# Designing a minibinder for an Actinomadura mCpol domain-containing protein

Our target is an mCpol domain-containing protein from Actinomadura.

Target sequence: MMYAHFDGDDIGPKLELMLLDDDDDSARSYSHSISQALAWVREYMTNKGATVVVAGGDDLVARWPSNFVTIDDIEYMRSGFFETCGRTLSVGVGSRASEAASNLRRAKLQGKNQIVSAVVSFNQG

Starting binder: NIDKVYNTINKTSKNTYRIIIDFEYEGREREVEAELERVGGKVTLTVEVPEELRKLAPDIAEVTVKELKNLGMKVDKVKIEFIN

Folding the sequences together gives this model.
Amino acid sequence: MMYAHFDGDDIGPKLELMLLDDDDDSARSYSHSISQALAWVREYMTNKGATVVVAGGDDLVARWPSNFVTIDDIEYMRSGFFETCGRTLSVGVGSRASEAASNLRRAKLQGKNQIVSAVVSFNQG
Amino acid sequence: NIDKVYNTINKTSKNTYRIIIDFEYEGREREVEAELERVGGKVTLTVEVPEELRKLAPDIAEVTVKELKNLGMKVDKVKIEFIN
Repeated sequence: MMYAHFDGDDIGPKLELMLLDDDDDSARSYSHSISQALAWVREYMTNKGATVVVAGGDDLVARWPSNFVTIDDIEYMRSGFFETCGRTLSVGVGSRASEAASNLRRAKLQGKNQIVSAVVSFNQG
Repeated sequence: NIDKVYNTINKTSKNTYRIIIDFEYEGREREVEAELERVGGKVTLTVEVPEELRKLAPDIAEVTVKELKNLGMKVDKVKIEFIN
């Protein structure tokens, strides 16, 4: 069983700046584009046979049996997210939800806009 | 031997990925880079191993191939390049 945690990069800070500038129209348009981008990712994952575990305002947790969702699929979803809302998407991948979350944190700390995957240690399964 | 392995994966072209392999060995964090390339349906993984880590090359390659298989990428050929 594979798990991934997808999280939009700098979603909140950009929205906050628009509101600080009193640009309600841009804030509304931006918020809608984030929602559209996440909805598209959710639909793509579901169509590939993944289970969406959690869907947040700017993040998504999903699980799937090995090879249902591939690295090419993950890159496709990251590209579609960017094309829809203009923000990048960082992804943590693991064999459990906690591992996917930890790998996402590493992706964020390493500069965002990337996929981090944990590999099982040698001879431990 | 190799512990706490993490792979950072970035697409660099239509047919290539760059992989940064971070791990712990003898209490120190180490980093090795690899390139995954698909040509004519054939997938080649080239692992660039610092000479000082030469003896770890097979283990690094094995771990990376297993990870890629879990992400739907079956590696057909593995190449090791030693660097200074």

Every structure and binding outcome we discuss is computed rather than measured.

## 1. Leu71

We begin with alanine in place of the binder's Leu71, and predicted binding is far weaker than in the starting design. This helix leucine rests against target Ile71, and their backbones share a hydrogen bond. With alanine, no reliable bound arrangement emerges, which suggests that the larger hydrophobic side chain is an anchor.

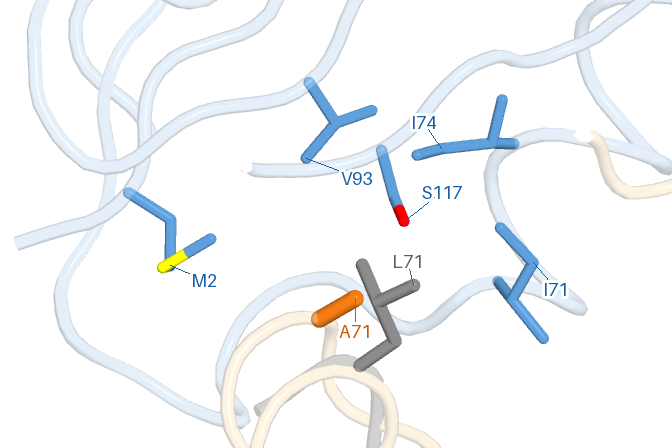
Alanine in place of Leu71 near target Ile71 and Val93, with the old side chain gray, the new one orange and target residues blue. The close-ups each come from a single predicted structure, whose polar contacts are dashed; the text counts only contacts that most of the models share.

## 2. Glu67

For glycine in place of Glu67, we compute essentially unaltered binding. From the helix, glutamate hydrogen-bonds to target Ser117 and lies against Val119, whereas glycine only grazes Val119. Apparently the glutamate contributes little overall, and we keep the starting design as our working design.

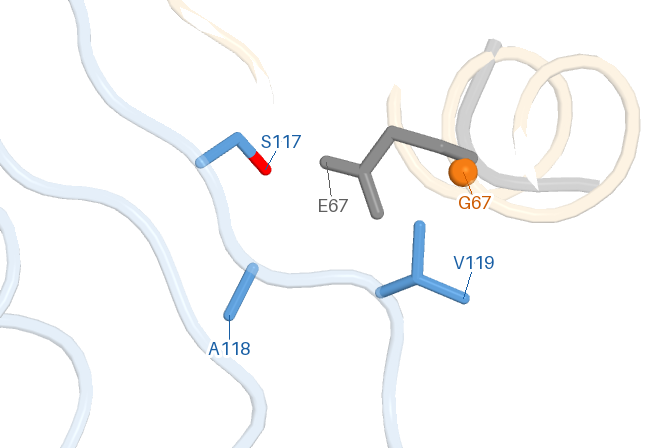
Glycine in place of Glu67, beside target Ser117 and Val119.

## 3. Ile9

Now compare the working design with threonine in place of Ile9: the better predicted binder is the working design. Both residues, on the first strand, touch target Ile71 and make a backbone hydrogen bond with Ile115. The contacts don't separate them, though a hydroxyl may be a poor match for isoleucine's nonpolar surface.

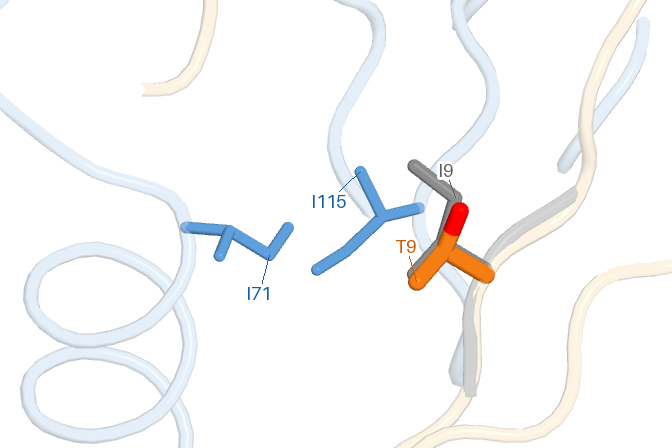
Threonine in place of Ile9, with target Ile71 and Ile115.

## 4. Ile2

With glycine in place of Ile2, predicted binding is stronger, and this becomes the working design. The loop isoleucine leans on target Phe122, while glycine has no lasting contact. But nearby, binder Asp3 gains a backbone hydrogen bond with target Ser121, Lys4 a salt bridge with Glu99, and Val5 a contact with Phe122. Removing the side chain may let this end of the binder settle along the target's strand.

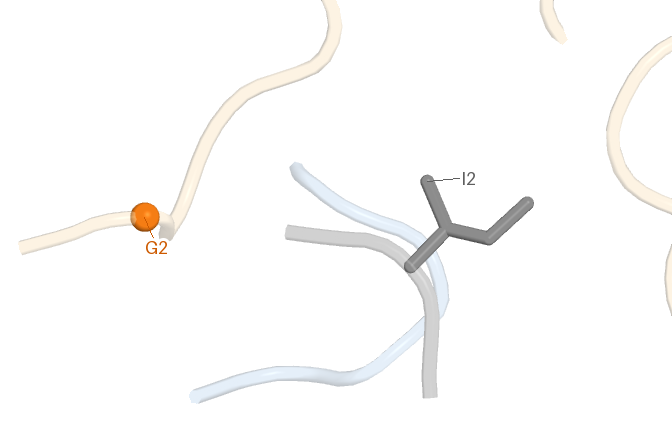
Glycine in place of Ile2, with the old binder overlaid on the new pose and no target residue near enough to draw.

## 5. Asp3

Valine in place of Asp3 gives about the same computed binding. The backbone hydrogen bond to target Ser121 survives, as it needs no particular side chain. Valine adds contact with target Phe122, while binder Val63 shifts from Phe122 to Ser121, perhaps an even trade. We keep aspartate.

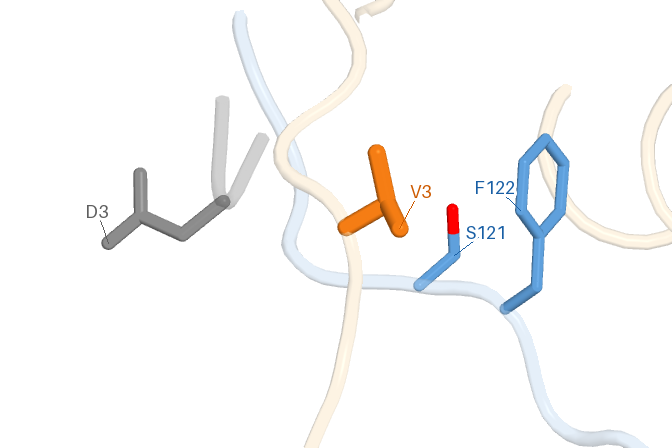
Valine in place of Asp3 near target Ser121 and Phe122, with the old binder overlaid on the new pose.

## 6. Phe23, Glu24 and Glu67

This round combines tyrosine in place of Phe23, glutamine in place of Glu24 and aspartate in place of Glu67. Against the working design, the variant is the better predicted binder, so all three carry forward.

On the second strand, residue 23 exchanges contact with target Phe122 for a hydrogen bond to Asn123, and residue 24 has no steady contact before or after. Asp67 retains the hydrogen bond to target Ser117 and the contact with Val119. Elsewhere, binder Asp22 and Glu29 gain salt bridges with target Arg106, and Val63 meets Ser121, while binder Val5, Asp59 and Ile60 leave Phe122. This round alone can't tell us which substitution matters.

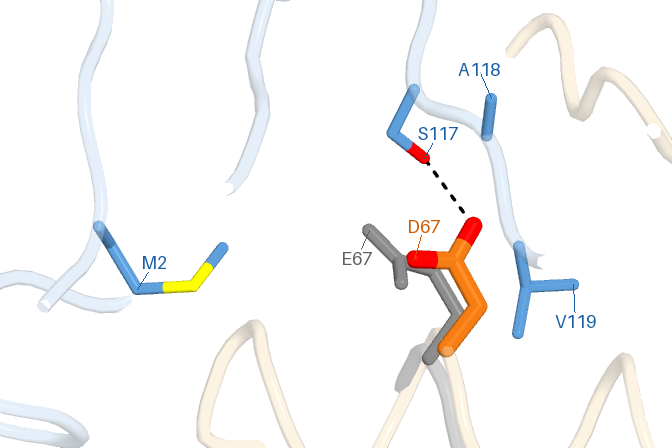
Aspartate in place of Glu67, beside target Ser117 and Val119.

## 7. Asn70

With phenylalanine in place of Asn70, the modelled association is weaker than in the working design. Both helix residues touch target Met2, so the contacts don't explain the loss. The ring may simply be too bulky here.

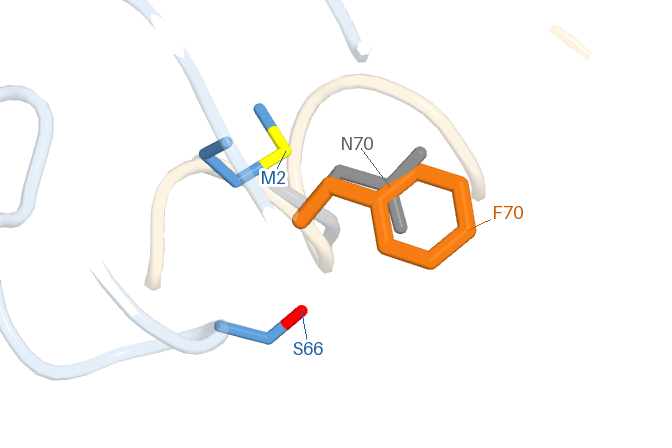
Phenylalanine in place of Asn70, near target Met2 and Ser66.

## 8. Lys4

For alanine in place of Lys4, we compute far weaker binding. The first strand loses its salt bridge with target Glu99, alanine merely brushes Val119, and binder Val63 loses touch with target Ser121. That could reflect the missing charge or the missing bulk, since alanine removes both.

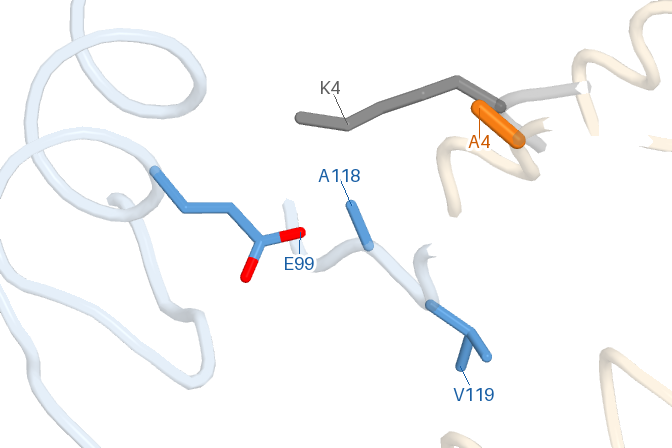
Alanine in place of Lys4, with target Glu99, Ala118 and Val119.

## 9. Gly2

Between the working design and glutamine in place of Gly2, the prediction favors the working design. Glycine now skims target Val120, Ser121 and Phe122, and glutamine presses more fully against Val120 and Phe122. So more contact need not help. Both isoleucine and glutamine trail glycine, suggesting that this loop needs flexibility or room.

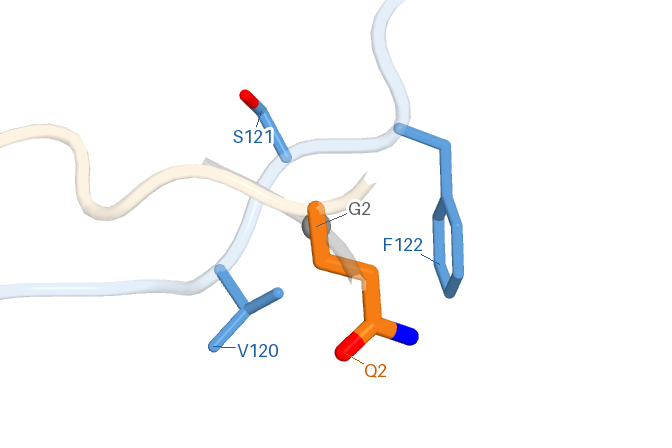
Glutamine in place of Gly2, near target Val120, Ser121 and Phe122.

## 10. Asp59

With threonine in place of Asp59, predicted binding is weaker than in the working design. Aspartate reaches from the helix to hydrogen-bond with target Ser121, which threonine hardly touches. A carboxylate is a good hydrogen-bond acceptor, and losing it plausibly accounts for the drop.

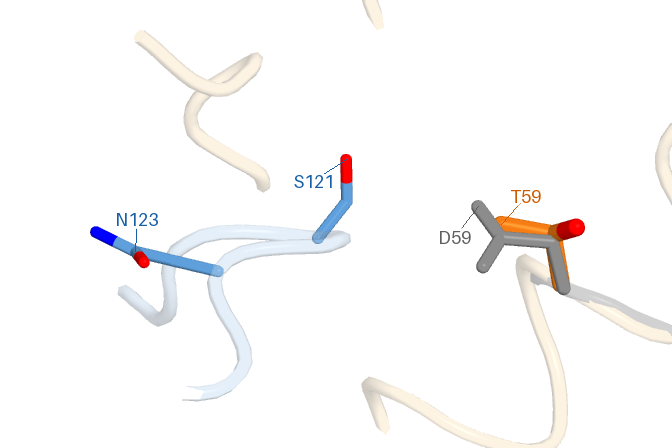
Threonine in place of Asp59, near target Ser121 and Asn123.

## 11. Asp67

Putting glutamate back in place of Asp67 gives weaker computed binding. The hydrogen bond to target Ser117 remains, but the longer side chain lies against Ser117 and Ala118 instead of Val119. Binder Val63 also loses Val119, and Lys4 loses its salt bridge.

Here we isolate one substitution from round 6, and aspartate stays. Since glycine earlier matched glutamate, the advantage seems to be aspartate's shorter fit rather than the hydrogen bond alone.

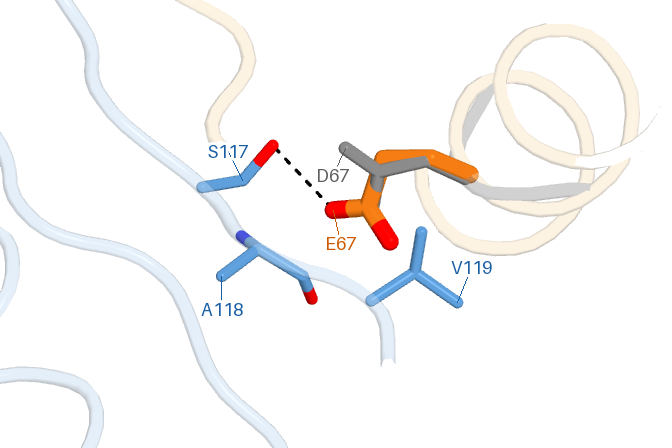
Glutamate in place of Asp67, with target Ser117, Ala118 and Val119.

## 12. Asp59

Set leucine in place of Asp59 against the working design, and the better predicted binder is the working design. Leucine can't make the side-chain hydrogen bond to target Ser121 and only grazes Ser121 and Gln124. The salt bridge from binder Lys4 goes too. As with threonine, we infer that an acceptor like aspartate suits this spot.

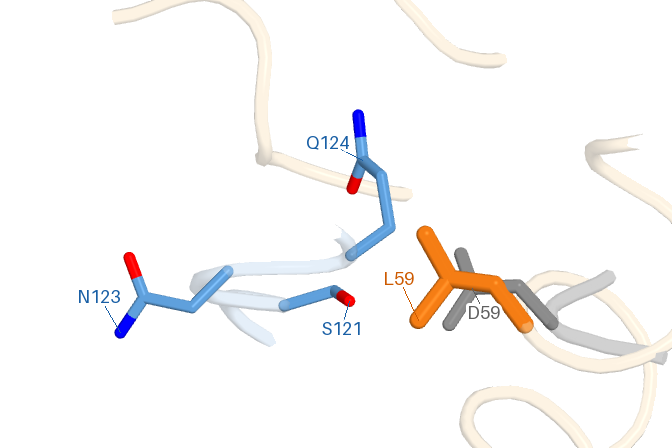
Leucine in place of Asp59, near target Ser121, Asn123 and Gln124.

## 13. Leu56

With phenylalanine in place of Leu56, predicted binding is about as strong as in the working design. This helix leucine just brushes target Asn123, and the ring brushes Gln124 as well. Such glancing contacts probably count for little, and leucine stays.

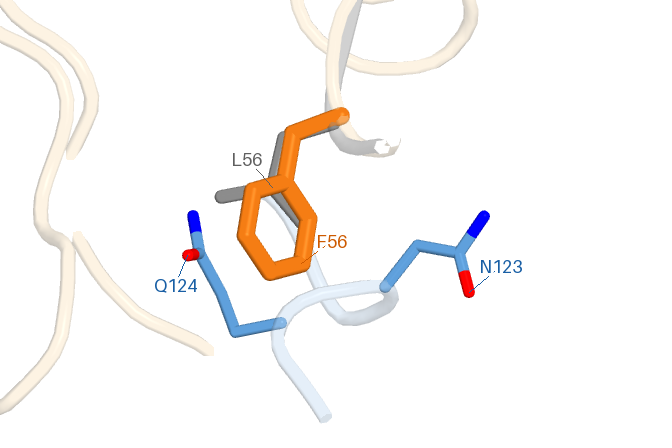
Phenylalanine in place of Leu56, near target Asn123 and Gln124.

## 14. Lys4

For isoleucine in place of Lys4, we compute tighter binding, and we have a new working design. The salt bridge with target Glu99 disappears, and isoleucine only lightly touches Ala118 and Val119, so the contacts don't explain the gain.

Think back to alanine, though. Charge is evidently dispensable, and what lysine and isoleucine share is a substantial hydrocarbon portion. Isoleucine's branched side chain also favors strands, which may steady this one.

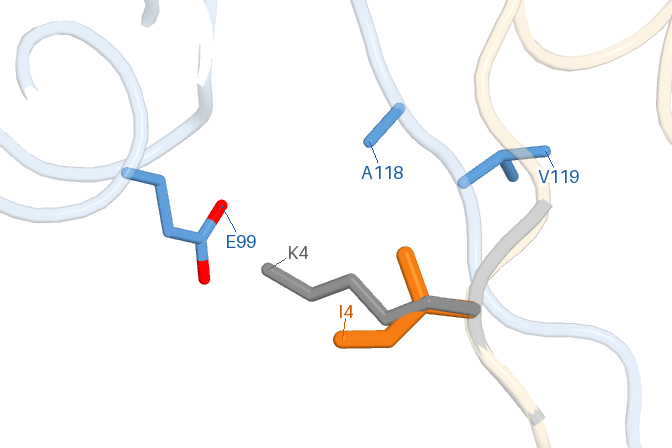
Isoleucine in place of Lys4, with target Glu99, Ala118 and Val119.

## 15. Asn7

Of the working design and phenylalanine in place of Asn7, the better predicted binder is the variant, which we carry forward. The first strand keeps its backbone hydrogen bond to target Ser117, and the ring now lies across Ser117, Ala118 and Val119. Covering that largely nonpolar patch probably outweighs the contact that binder Lys66 loses with Val119.

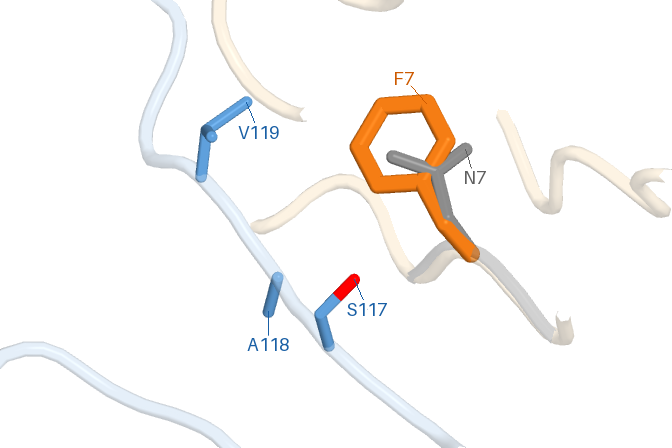
Phenylalanine in place of Asn7, with target Ser117, Ala118 and Val119.

## 16. Lys11

With leucine in place of Lys11, modelled binding matches the working design. Both first-strand residues rest against target Glu75. Lysine makes no salt bridge there, which may be why its charge isn't missed. We keep lysine.

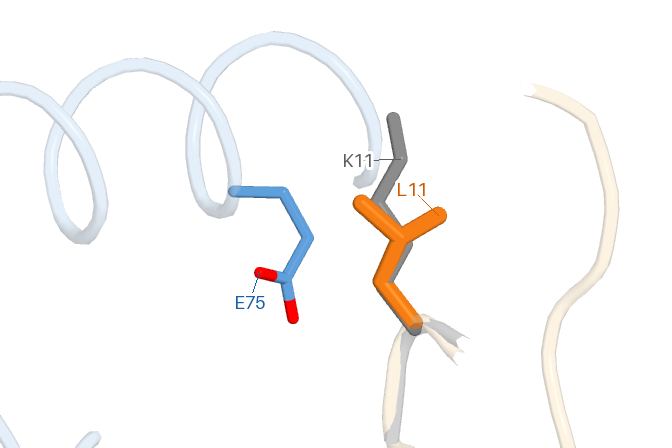
Leucine in place of Lys11, beside target Glu75.

## 17. Tyr23

Phenylalanine in place of Tyr23 leaves computed binding about the same. Tyrosine now sits against target Gln124, whereas phenylalanine has no lasting contact, and binder Asp22 and Glu29 lose their salt bridges with target Arg106. Tyrosine stays, but neither its hydroxyl nor those bridges appear essential here.

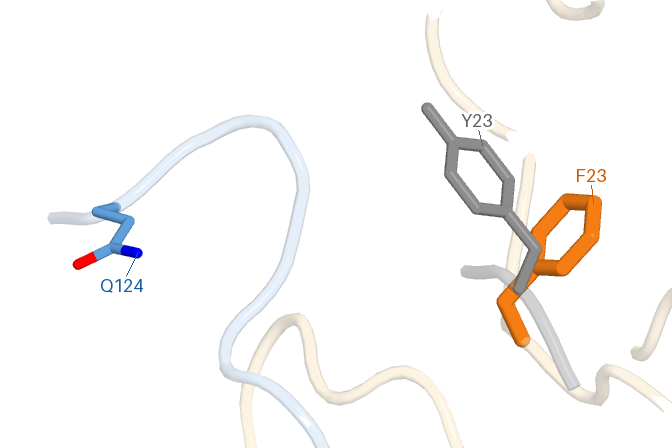
Phenylalanine in place of Tyr23, near target Gln124.

## 18. Glu62

Between the working design and arginine in place of Glu62, the prediction favors neither. Both helix residues only skim target Asn123, so reversing the charge probably has little to act on. Glutamate stays.

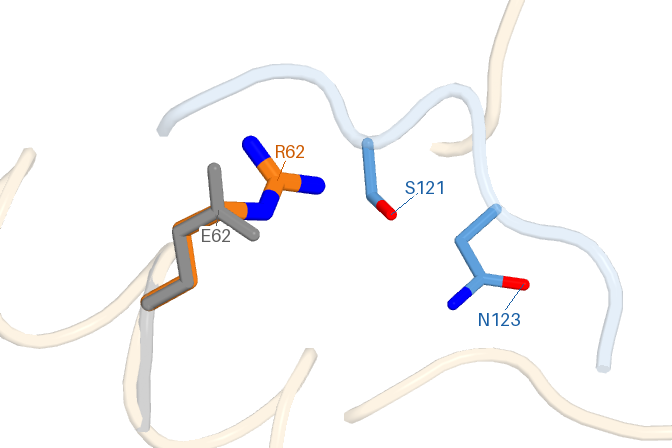
Arginine in place of Glu62, near target Ser121 and Asn123.

## What this target wants

Our best design comes from round 15 and carries Gly2, Ile4, Phe7, Tyr23, Gln24 and Asp67. It is predicted to bind far better than the start, with a confidently modelled interface.

Final binder: NGDIVYFTINKTSKNTYRIIIDYQYEGREREVEAELERVGGKVTLTVEVPEELRKLAPDIAEVTVKDLKNLGMKVDKVKIEFIN

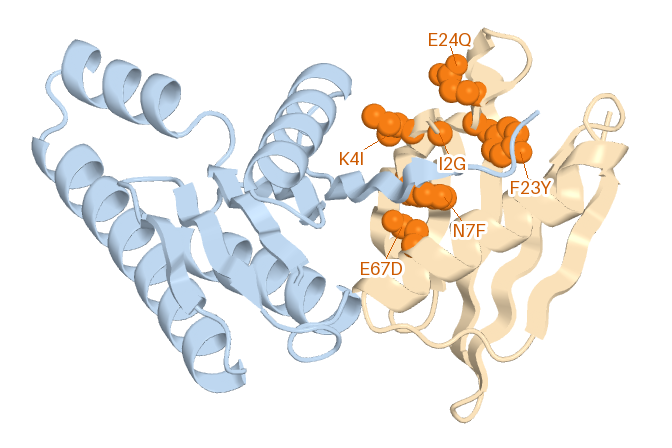
The final complex, with the target pale blue, the binder pale orange and the side chains that differ from the start as orange spheres.

First, the predictions favor strand pairing: binder residues 3, 5, 7 and 9 make backbone hydrogen bonds with target Ser121, Val119, Ser117 and Ile115. Along that strand, they prefer isoleucine at 4, an aromatic ring at 7 over target Ser117 to Val119, and glycine just before it at 2.

Second, they favor hydrophobic side chains around target Ile71, with binder Leu71 and Ile9, joined by the untested Tyr17 and Met73.

Third, they favor short acidic side chains on the helix: binder Asp67 at target Ser117, and Asp59, although its bond to Ser121 isn't among the final contacts. Binder Thr8 also hydrogen-bonds to target Gln110, and Arg38 pairs with Asp72, but neither was varied.

The predictions advise against alanine at binder positions 4 and 71, threonine at 9, larger residues at 2, phenylalanine at 70, glutamate at 67, and threonine or leucine at 59. Positions 3, 11, 23, 56 and 62 tolerate the substitutions we tried.